Designing a nanobody against acylphosphatase

The target is acylphosphatase from Verrucomicrobiota: MTAKNVLYSGRVQGVGFRYSTKRIASGFDVTGWIKNLPDGRVELLAQALEADELEAFLEDIQQSSLSSHIRQREVNAIAAQPNLRGFSILRD

The starting nanobody, numbered sequentially along its chain, is: EVQLVESGGGVVQPGGSLRLSCVASRIDDGFDRMAWYRQTPGNQRDWLATISYEGNANYADSVKGRFTVSRDNAKNTVYLQMNSLRPEDTALYYCRDGLYDYWGQGTLVTVSS

Co-folded model of the target and the binder:
């Protein structure tokens, strides 16, 4: 189980970023969540059993139509998070 | 509801090729990203490839350059072309629609001399 936290900067709120990311996640066996931050960034937490699947999910985001909205991303490896089921959009 | 049916498995020699098919029988709002996995007895399933509706694909490192995923959206079908097959590619191969967490029954590929 491998996990990453990703912070997206740019024109990432109000453009369907979280919805599009959840659609992309459906192509992979990933768990986690995505939410808007008060500072205008979007935060993604994603987990997968295998590292190359997790990296492919993140690369798919960068290859998608979302790429034109992303000015910067910060990718941090984190410990796997317990009790995550599915992939959810968080409101807060 | 989606039903997924894989086919095209069989027995091949090392170095051989096979083409697998996955047909989706009912697609109301799914059939966007589709993926291939494989599993050997007693092990977790391995992700192999994912393809977007537009045909953009991502591959596991273990199969990159040997396997190619493609799709025919008019036929609701996804394909996996497997070349340069090795004995370690022996597994049950599944397609998946992750939007509803649907899996097919699998098609068996055996690579042996």
């Amino acid at each position: 189980m491998t996990a990453k936290n990703v912070l997206y900067s740019g024109r990432v709120q109000g453009v369907g970023f979280r919805y599009s990311t959840k659609r992309i996640a459906s192509g992979f066996d990933v768990t986690g969540w995505i939410k808007n931050l008060p500072d205008g960034r979007v935060e993604l937490l994603a987990q997968a059993l295998e590292a190359d699947e997790l990296e492919a999910f993140l690369e798919d985001i960068q290859q998608s139509s979302l790429s034109s909205h992303i000015r910067q991303r910060e990718v941090n490896a984190i410990a796997a998070q317990p009790n995550l089921r599915g992939f959810s959009i968080l409101r807060d | 509801e989606v039903q997924l049916v894989e086919s095209g498995g069989g027995v091949v020699q090392p170095g051989g090729s096979l083409r697998l098919s996955c047909v989706a029988s009912r697609i109301d709002d799914g059939f966007d990203r589709m993926a291939w996995y494989r599993q050997t007895p007693g092990n977790q399933r391995d992700w192999l490839a994912t393809i977007s509706y537009e045909g953009n694909a991502n591959y596991a490192d273990s199969v990159k350059g040997r396997f190619t995923v493609s799709r025919d959206n008019a036929k609701n079908t996804v394909y996996l072309q497997m070349n340069s097959l090795r004995p370690e590619d022996t597994a049950l191969y599944y397609c998946r629609d992750g939007l509803y967490d649907y899996w097919g029954q699998g098609t068996l590929v055996t690579v042996s001399s």

Every structure and binding outcome here comes from computation rather than experiment.

Design 1. The binder with T50->S, in CDR2, should bind far less avidly than the template, meaning the best design so far (here, the starting nanobody). Binder T50 hydrogen-bonds to the backbone of target G27 and rests against target G27 and F28. With serine, no reliable binding arrangement emerges. Serine keeps the hydroxyl but lacks the methyl group, which probably supplies packing and helps orient that bond.

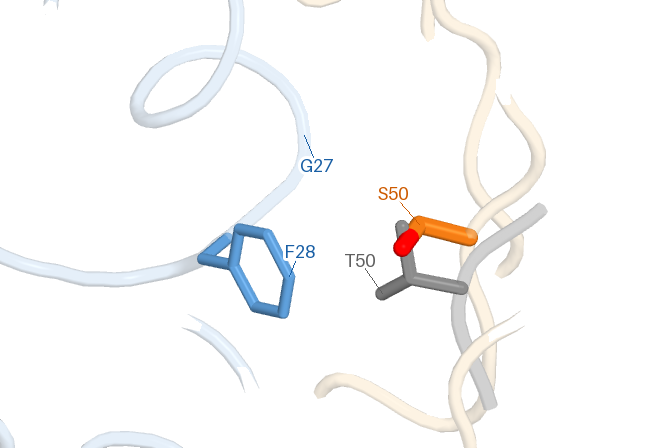
T50->S beside target G27 and F28, with the old side chain gray, the new one orange and target residues blue. These views use one predicted model apiece and draw its polar contacts as dashes; the description keeps to bonds found in a majority of the models.

Design 2. Upon R33->K, in CDR1, the complex is predicted to form far less readily. Binder R33 lies against target I24 and G27 and makes a salt bridge to target D60, whereas the lysine variant cannot be placed with confidence. Positive charge alone seems insufficient, and arginine's longer reach and flat end may matter.

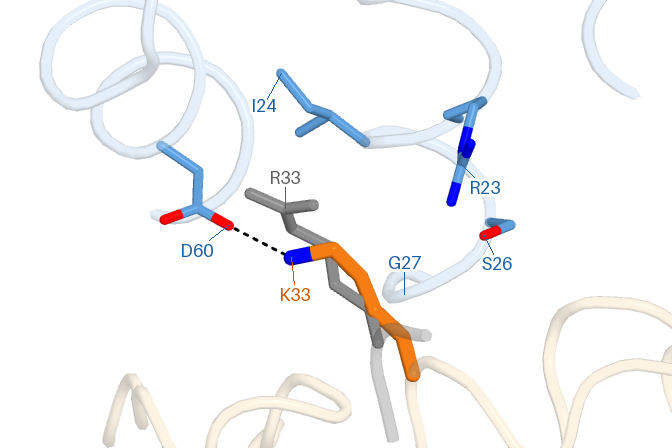
R33->K with target R23, I24, S26, G27 and D60.

Design 3. The G98->D variant, altered in CDR3, is expected to bind far less tightly than the template. Binder G98 only grazes target S26, and with aspartate the nanobody has no dependable position on the target. The new carboxylate may be unwelcome near target D29, though no contact confirms this.

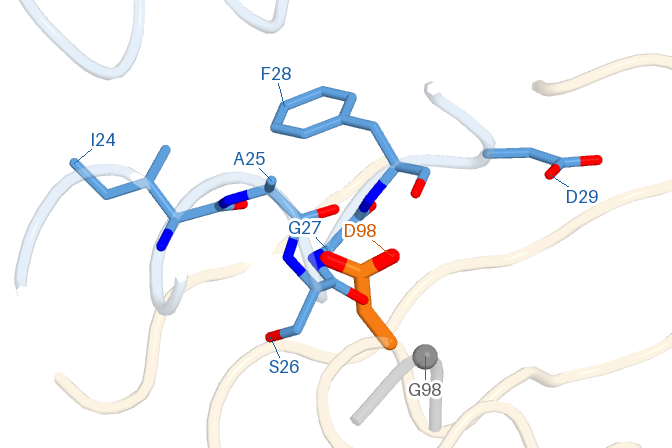
G98->D laid onto the template's pose, near target I24 through D29.

Design 4. If N56->R in CDR2 and L99->R in CDR3 are tested together, they should come out far ahead of the template. Binder N56 has no steady partner, but R56 forms a salt bridge with target D60 and leans on target Q63. Binder L99 brushes target R23 and S26, and R99 brushes only the latter. Elsewhere, binder D32 gains packing against target R23, while binder R96 loses its hydrogen bond to the target F28 backbone. The salt bridge is a plausible source of the gain, but this design cannot separate the mutations. Both enter the template.

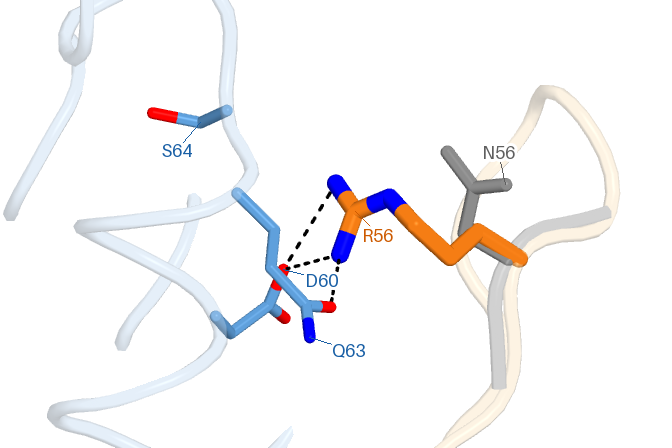
N56->R with target D60, Q63 and S64.

Design 5. Introduced into this binder, G98->I is a large predicted setback for binding. In the current template, binder G98 and target S26 share a hydrogen bond between their backbones. Isoleucine yields no convincing complex, perhaps because a bulky side chain that branches next to the backbone obstructs so close an approach.

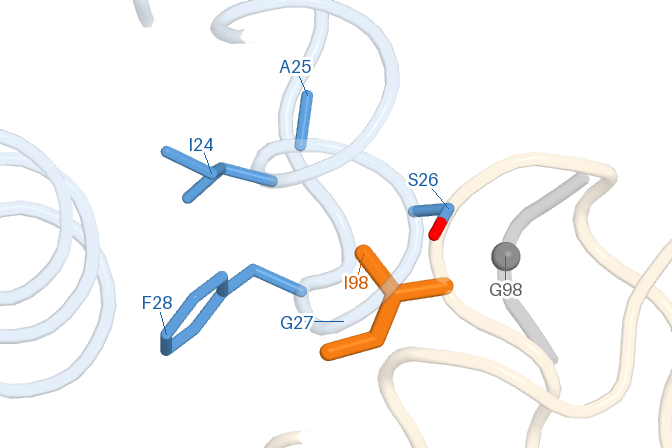
G98->I laid onto the template's pose, near target I24 through F28.

Design 6. Between the template and its CDR2 variant N58->Y, the better predicted binder is the variant. Binder N58 touches only target A56. Y58 extends across target A56, E59 and D60 and hydrogen-bonds to D60, so a ring with a polar tip appears to suit this helix surface. Binder Q44 also gains packing against target L49, while binder D32 loses its packing against target R23. Y58 is carried forward.

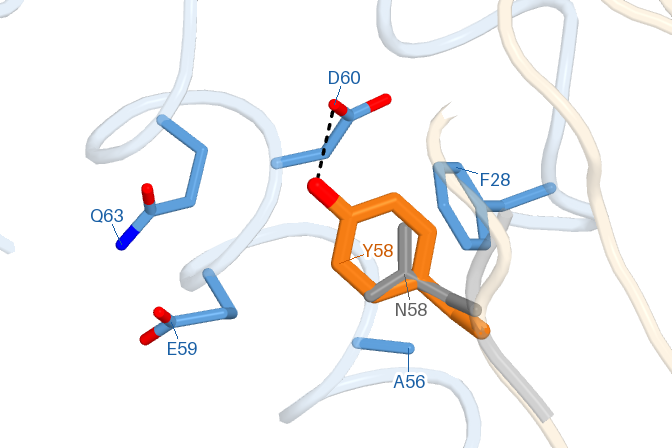
N58->Y with target F28, A56, E59, D60 and Q63.

Design 7. The binder with D97->Y, in CDR3, should bind less avidly than the template. Binder D97 just reaches target S26, while Y97 makes no lasting contact, and binder R99 loses its packing against that serine. Yet binder R96 gains a hydrogen bond to the target F28 backbone, plus packing and a salt bridge with target D29. These mixed changes do not readily explain the loss.

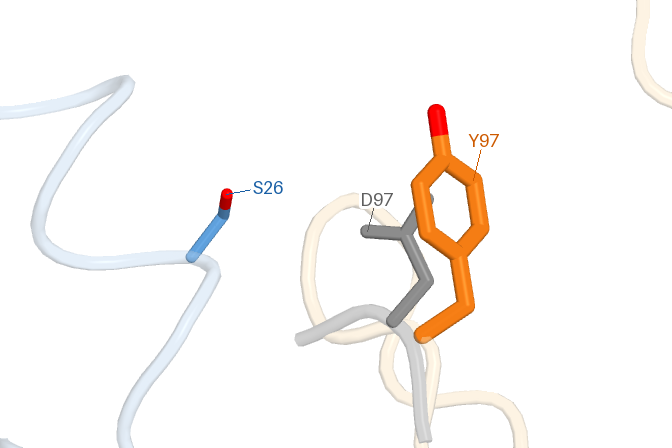
D97->Y beside target S26.

Design 8. Upon R33->Y, the complex is predicted to form more readily. Binder Y33 keeps arginine's contacts with target I24 and G27, adds packing against target R23 and D60, and replaces the salt bridge to D60 with a hydrogen bond. Binder R56 now reaches target S64, and binder R99 no longer sits near the like charge of target R23. With binder R56 already pairing with target D60, broader packing may be worth more here than a second positive charge. Y33 joins the template.

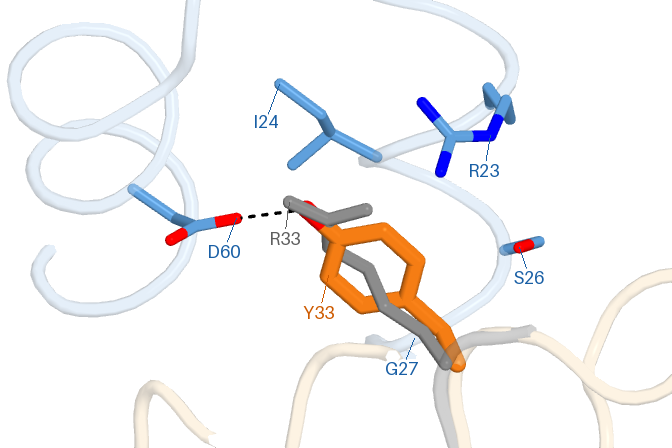
R33->Y with target R23, I24, S26, G27 and D60.

Design 9. The Y58->H variant is expected to bind about as tightly as the template. Like tyrosine, binder H58 covers target A56, E59 and D60 and hydrogen-bonds to D60, suggesting that either polar ring can do the job. The template keeps Y58.

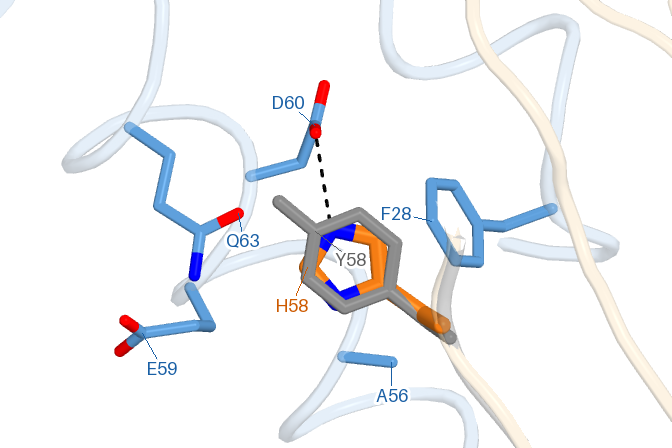
Y58->H with target F28, A56, E59, D60 and Q63.

Design 10. If R56->Y is tested, it should come out behind the template. Binder R56 provides a salt bridge to target D60 and lies along target Q63 and S64, while Y56 holds no steady contact. A neutral, rigid ring seems a poor substitute for a long, flexible cation beside this acid.

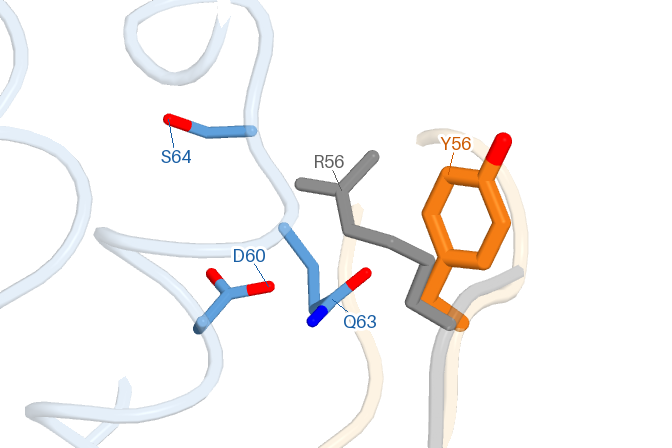
R56->Y with target D60, Q63 and S64.

Design 11. Introduced together, Y33->N and R56->F are a predicted setback for binding. Binder N33 hydrogen-bonds to the backbone of target R23, but gives up tyrosine's broad packing and its bond to target D60. Binder F56 merely skims target D60 and Q63, with no salt bridge. Both positions lose contacts, and this design alone cannot apportion the cost.

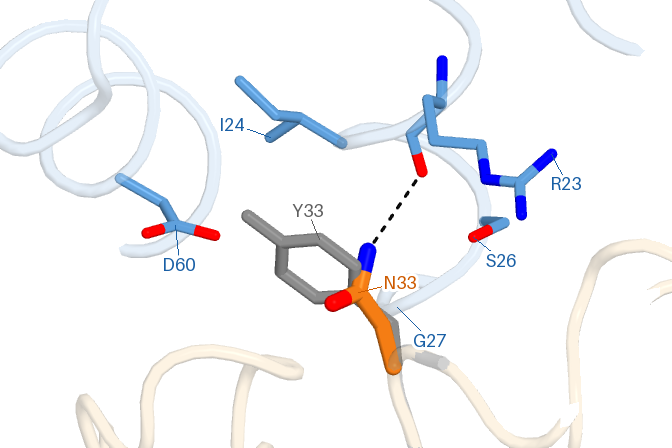
Y33->N with target R23, I24, S26, G27 and D60.

Design 12. Between the template and the Y58->I variant, the better predicted binder is the template. Binder I58 sits against target F28, A56 and E59 but no longer touches or hydrogen-bonds to target D60. Binder Y33 also loses its hold on that aspartate, and binder W47 its packing against target D52. Nonpolar bulk apparently cannot replace a polar ring, which may also help seat its neighbors.

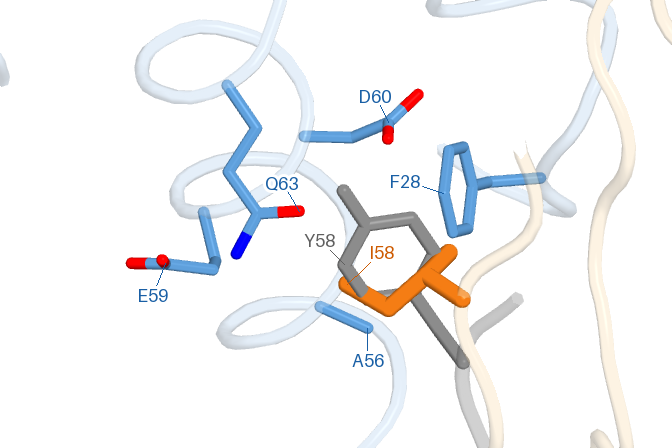
Y58->I with target F28, A56, E59, D60 and Q63.

Design 13. The binder with R56->F alone should bind less avidly than the template. Binder F56 finds no stable partner, forfeiting the salt bridge to target D60 and the packing against target Q63 and S64. As in design 10, the likely lesson is that arginine's charge and reach matter more than bulk.

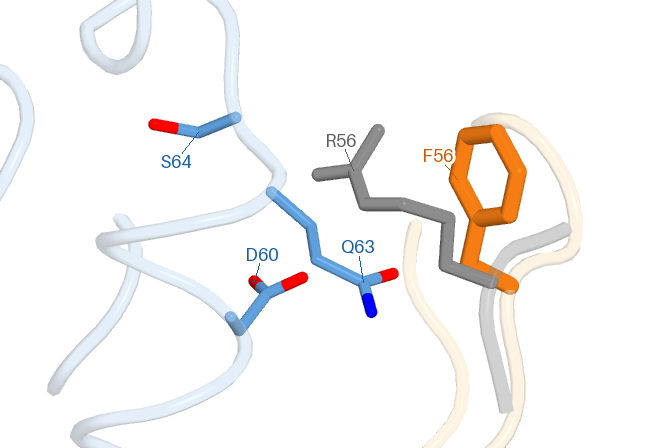
R56->F with target D60, Q63 and S64.

Design 14. Upon G98->N, the complex is predicted to form about as readily. Binder N98 preserves the backbone hydrogen bond with target S26 and nestles against target S26, F28 and D29, while binder Q44 loses contact with target L49. Glycine is therefore not the only fit, and asparagine may be tolerated because it is neutral and unbranched near the backbone. The template keeps G98.

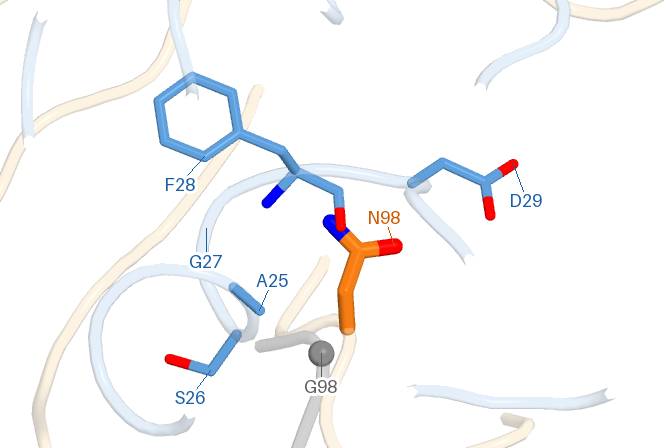
G98->N with target A25 through D29.

Design 15. The T50->D variant is expected to bind far less tightly than the template. Binder T50 fits against target G27 and F28 and bonds to the G27 backbone, but aspartate gives no trustworthy complex. It lacks both the hydroxyl and the methyl, and would probably bury a charge. With design 1, this suggests a spot closely matched to threonine.

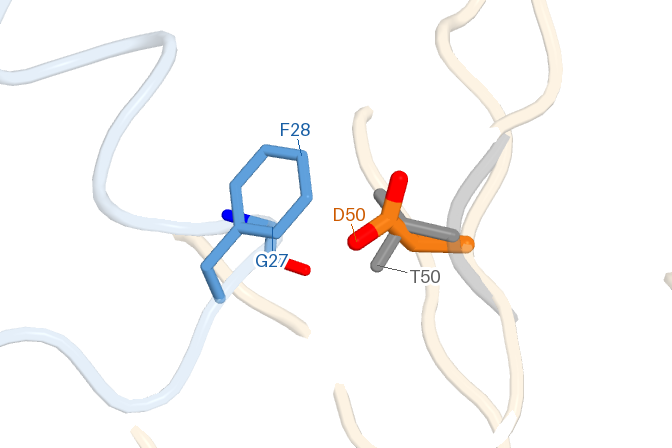
T50->D laid onto the template's pose, beside target G27 and F28.

Design 16. If Y33->F and R56->Y are tested together, they should come out far behind the template. Binder F33 retains the ring's packing but cannot hydrogen-bond to target D60. Binder Y56 touches only target Q63, losing the salt bridge, and binder R99 slips off target S26. The drop exceeds that of R56->Y alone, suggesting that the binder's Y33 hydroxyl matters in this background. However, design 11 loses both bonds to target D60 at a smaller cost, so they are not the whole explanation.

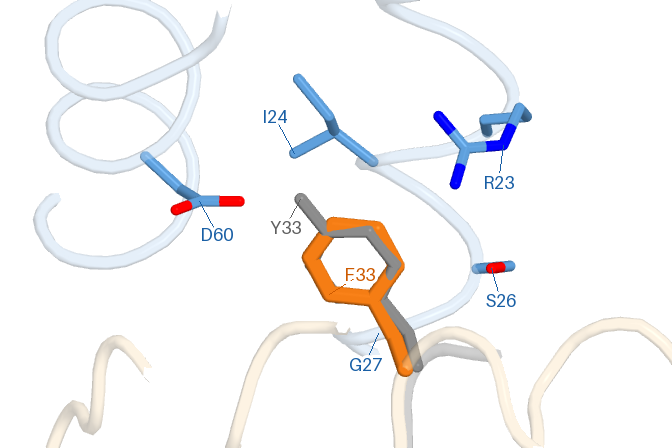
Y33->F with target R23, I24, S26, G27 and D60.

Design 17. Introduced into this binder, Y58->P is a large predicted setback for binding. Binder P58 touches only target F28, abandoning target A56, E59 and D60. Binder Y33 stops packing against target D60, and binder D61 loses both its backbone hydrogen bond and its like-charge encounter with target D52. Proline lacks tyrosine's reach and may also distort the binder's strand.

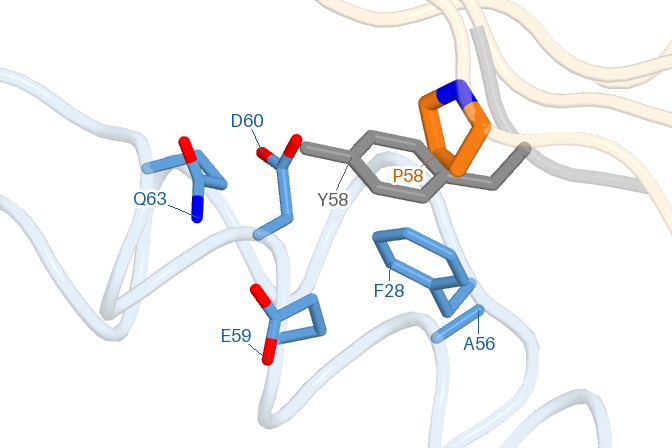
Y58->P with target F28, A56, E59, D60 and Q63.

Design 18. Between the template and the G98->T variant, the better predicted binder is the template. Binder T98 hydrogen-bonds to the backbone of target S26 and G27 and presses on G27, but glycine's backbone-to-backbone bond disappears. Binder Y33 loses packing against target R23, and binder Y37 loses its hydrogen bond and packing with target D29. As with isoleucine, branching near the backbone may push neighboring contacts apart.

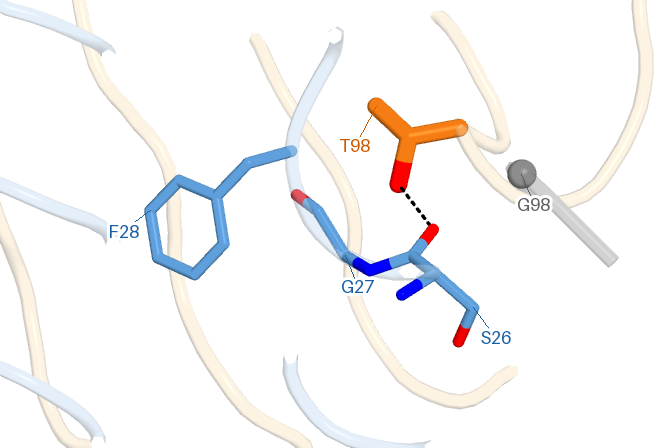
G98->T with target S26, G27 and F28.

The best overall is design 8, which carries R33->Y, N56->R, N58->Y and L99->R and is predicted to bind far better than the starting nanobody: EVQLVESGGGVVQPGGSLRLSCVASRIDDGFDYMAWYRQTPGNQRDWLATISYEGRAYYADSVKGRFTVSRDNAKNTVYLQMNSLRPEDTALYYCRDGRYDYWGQGTLVTVSS

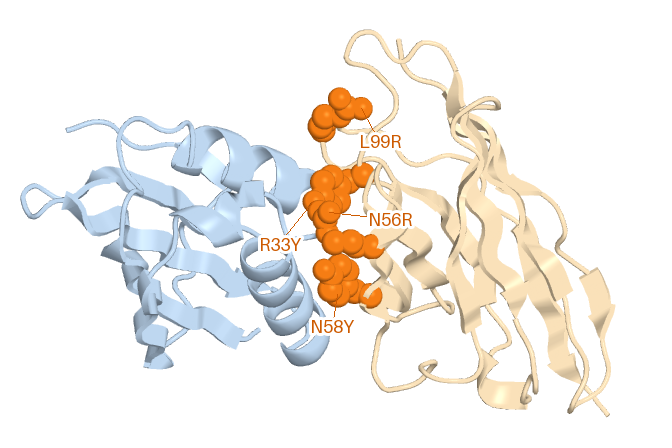
The final complex, with the target pale blue, the binder pale orange and the side chains that differ from the start as orange spheres.

The predictions favor a binder that surrounds target D60 with complementary side chains: tyrosine at binder position 33, arginine at 56, and a hydrogen-bonding ring, tyrosine or histidine, at 58. They also favor a close fit along target S26 to D29, with threonine at binder position 50 and glycine or asparagine at 98. Binder D32, which pairs with target R23, and the binder's framework residues Y37 and W47 also support the modelled interface, though none is mutated here. Binder R99 is never tested alone.

The predictions disfavor serine or aspartate at binder position 50, lysine at 33, aromatic replacements at 56, isoleucine or proline at 58, tyrosine at 97, and aspartate, isoleucine or threonine at 98. In general, they reward added packing around target D60, provided the polar bonds to it survive.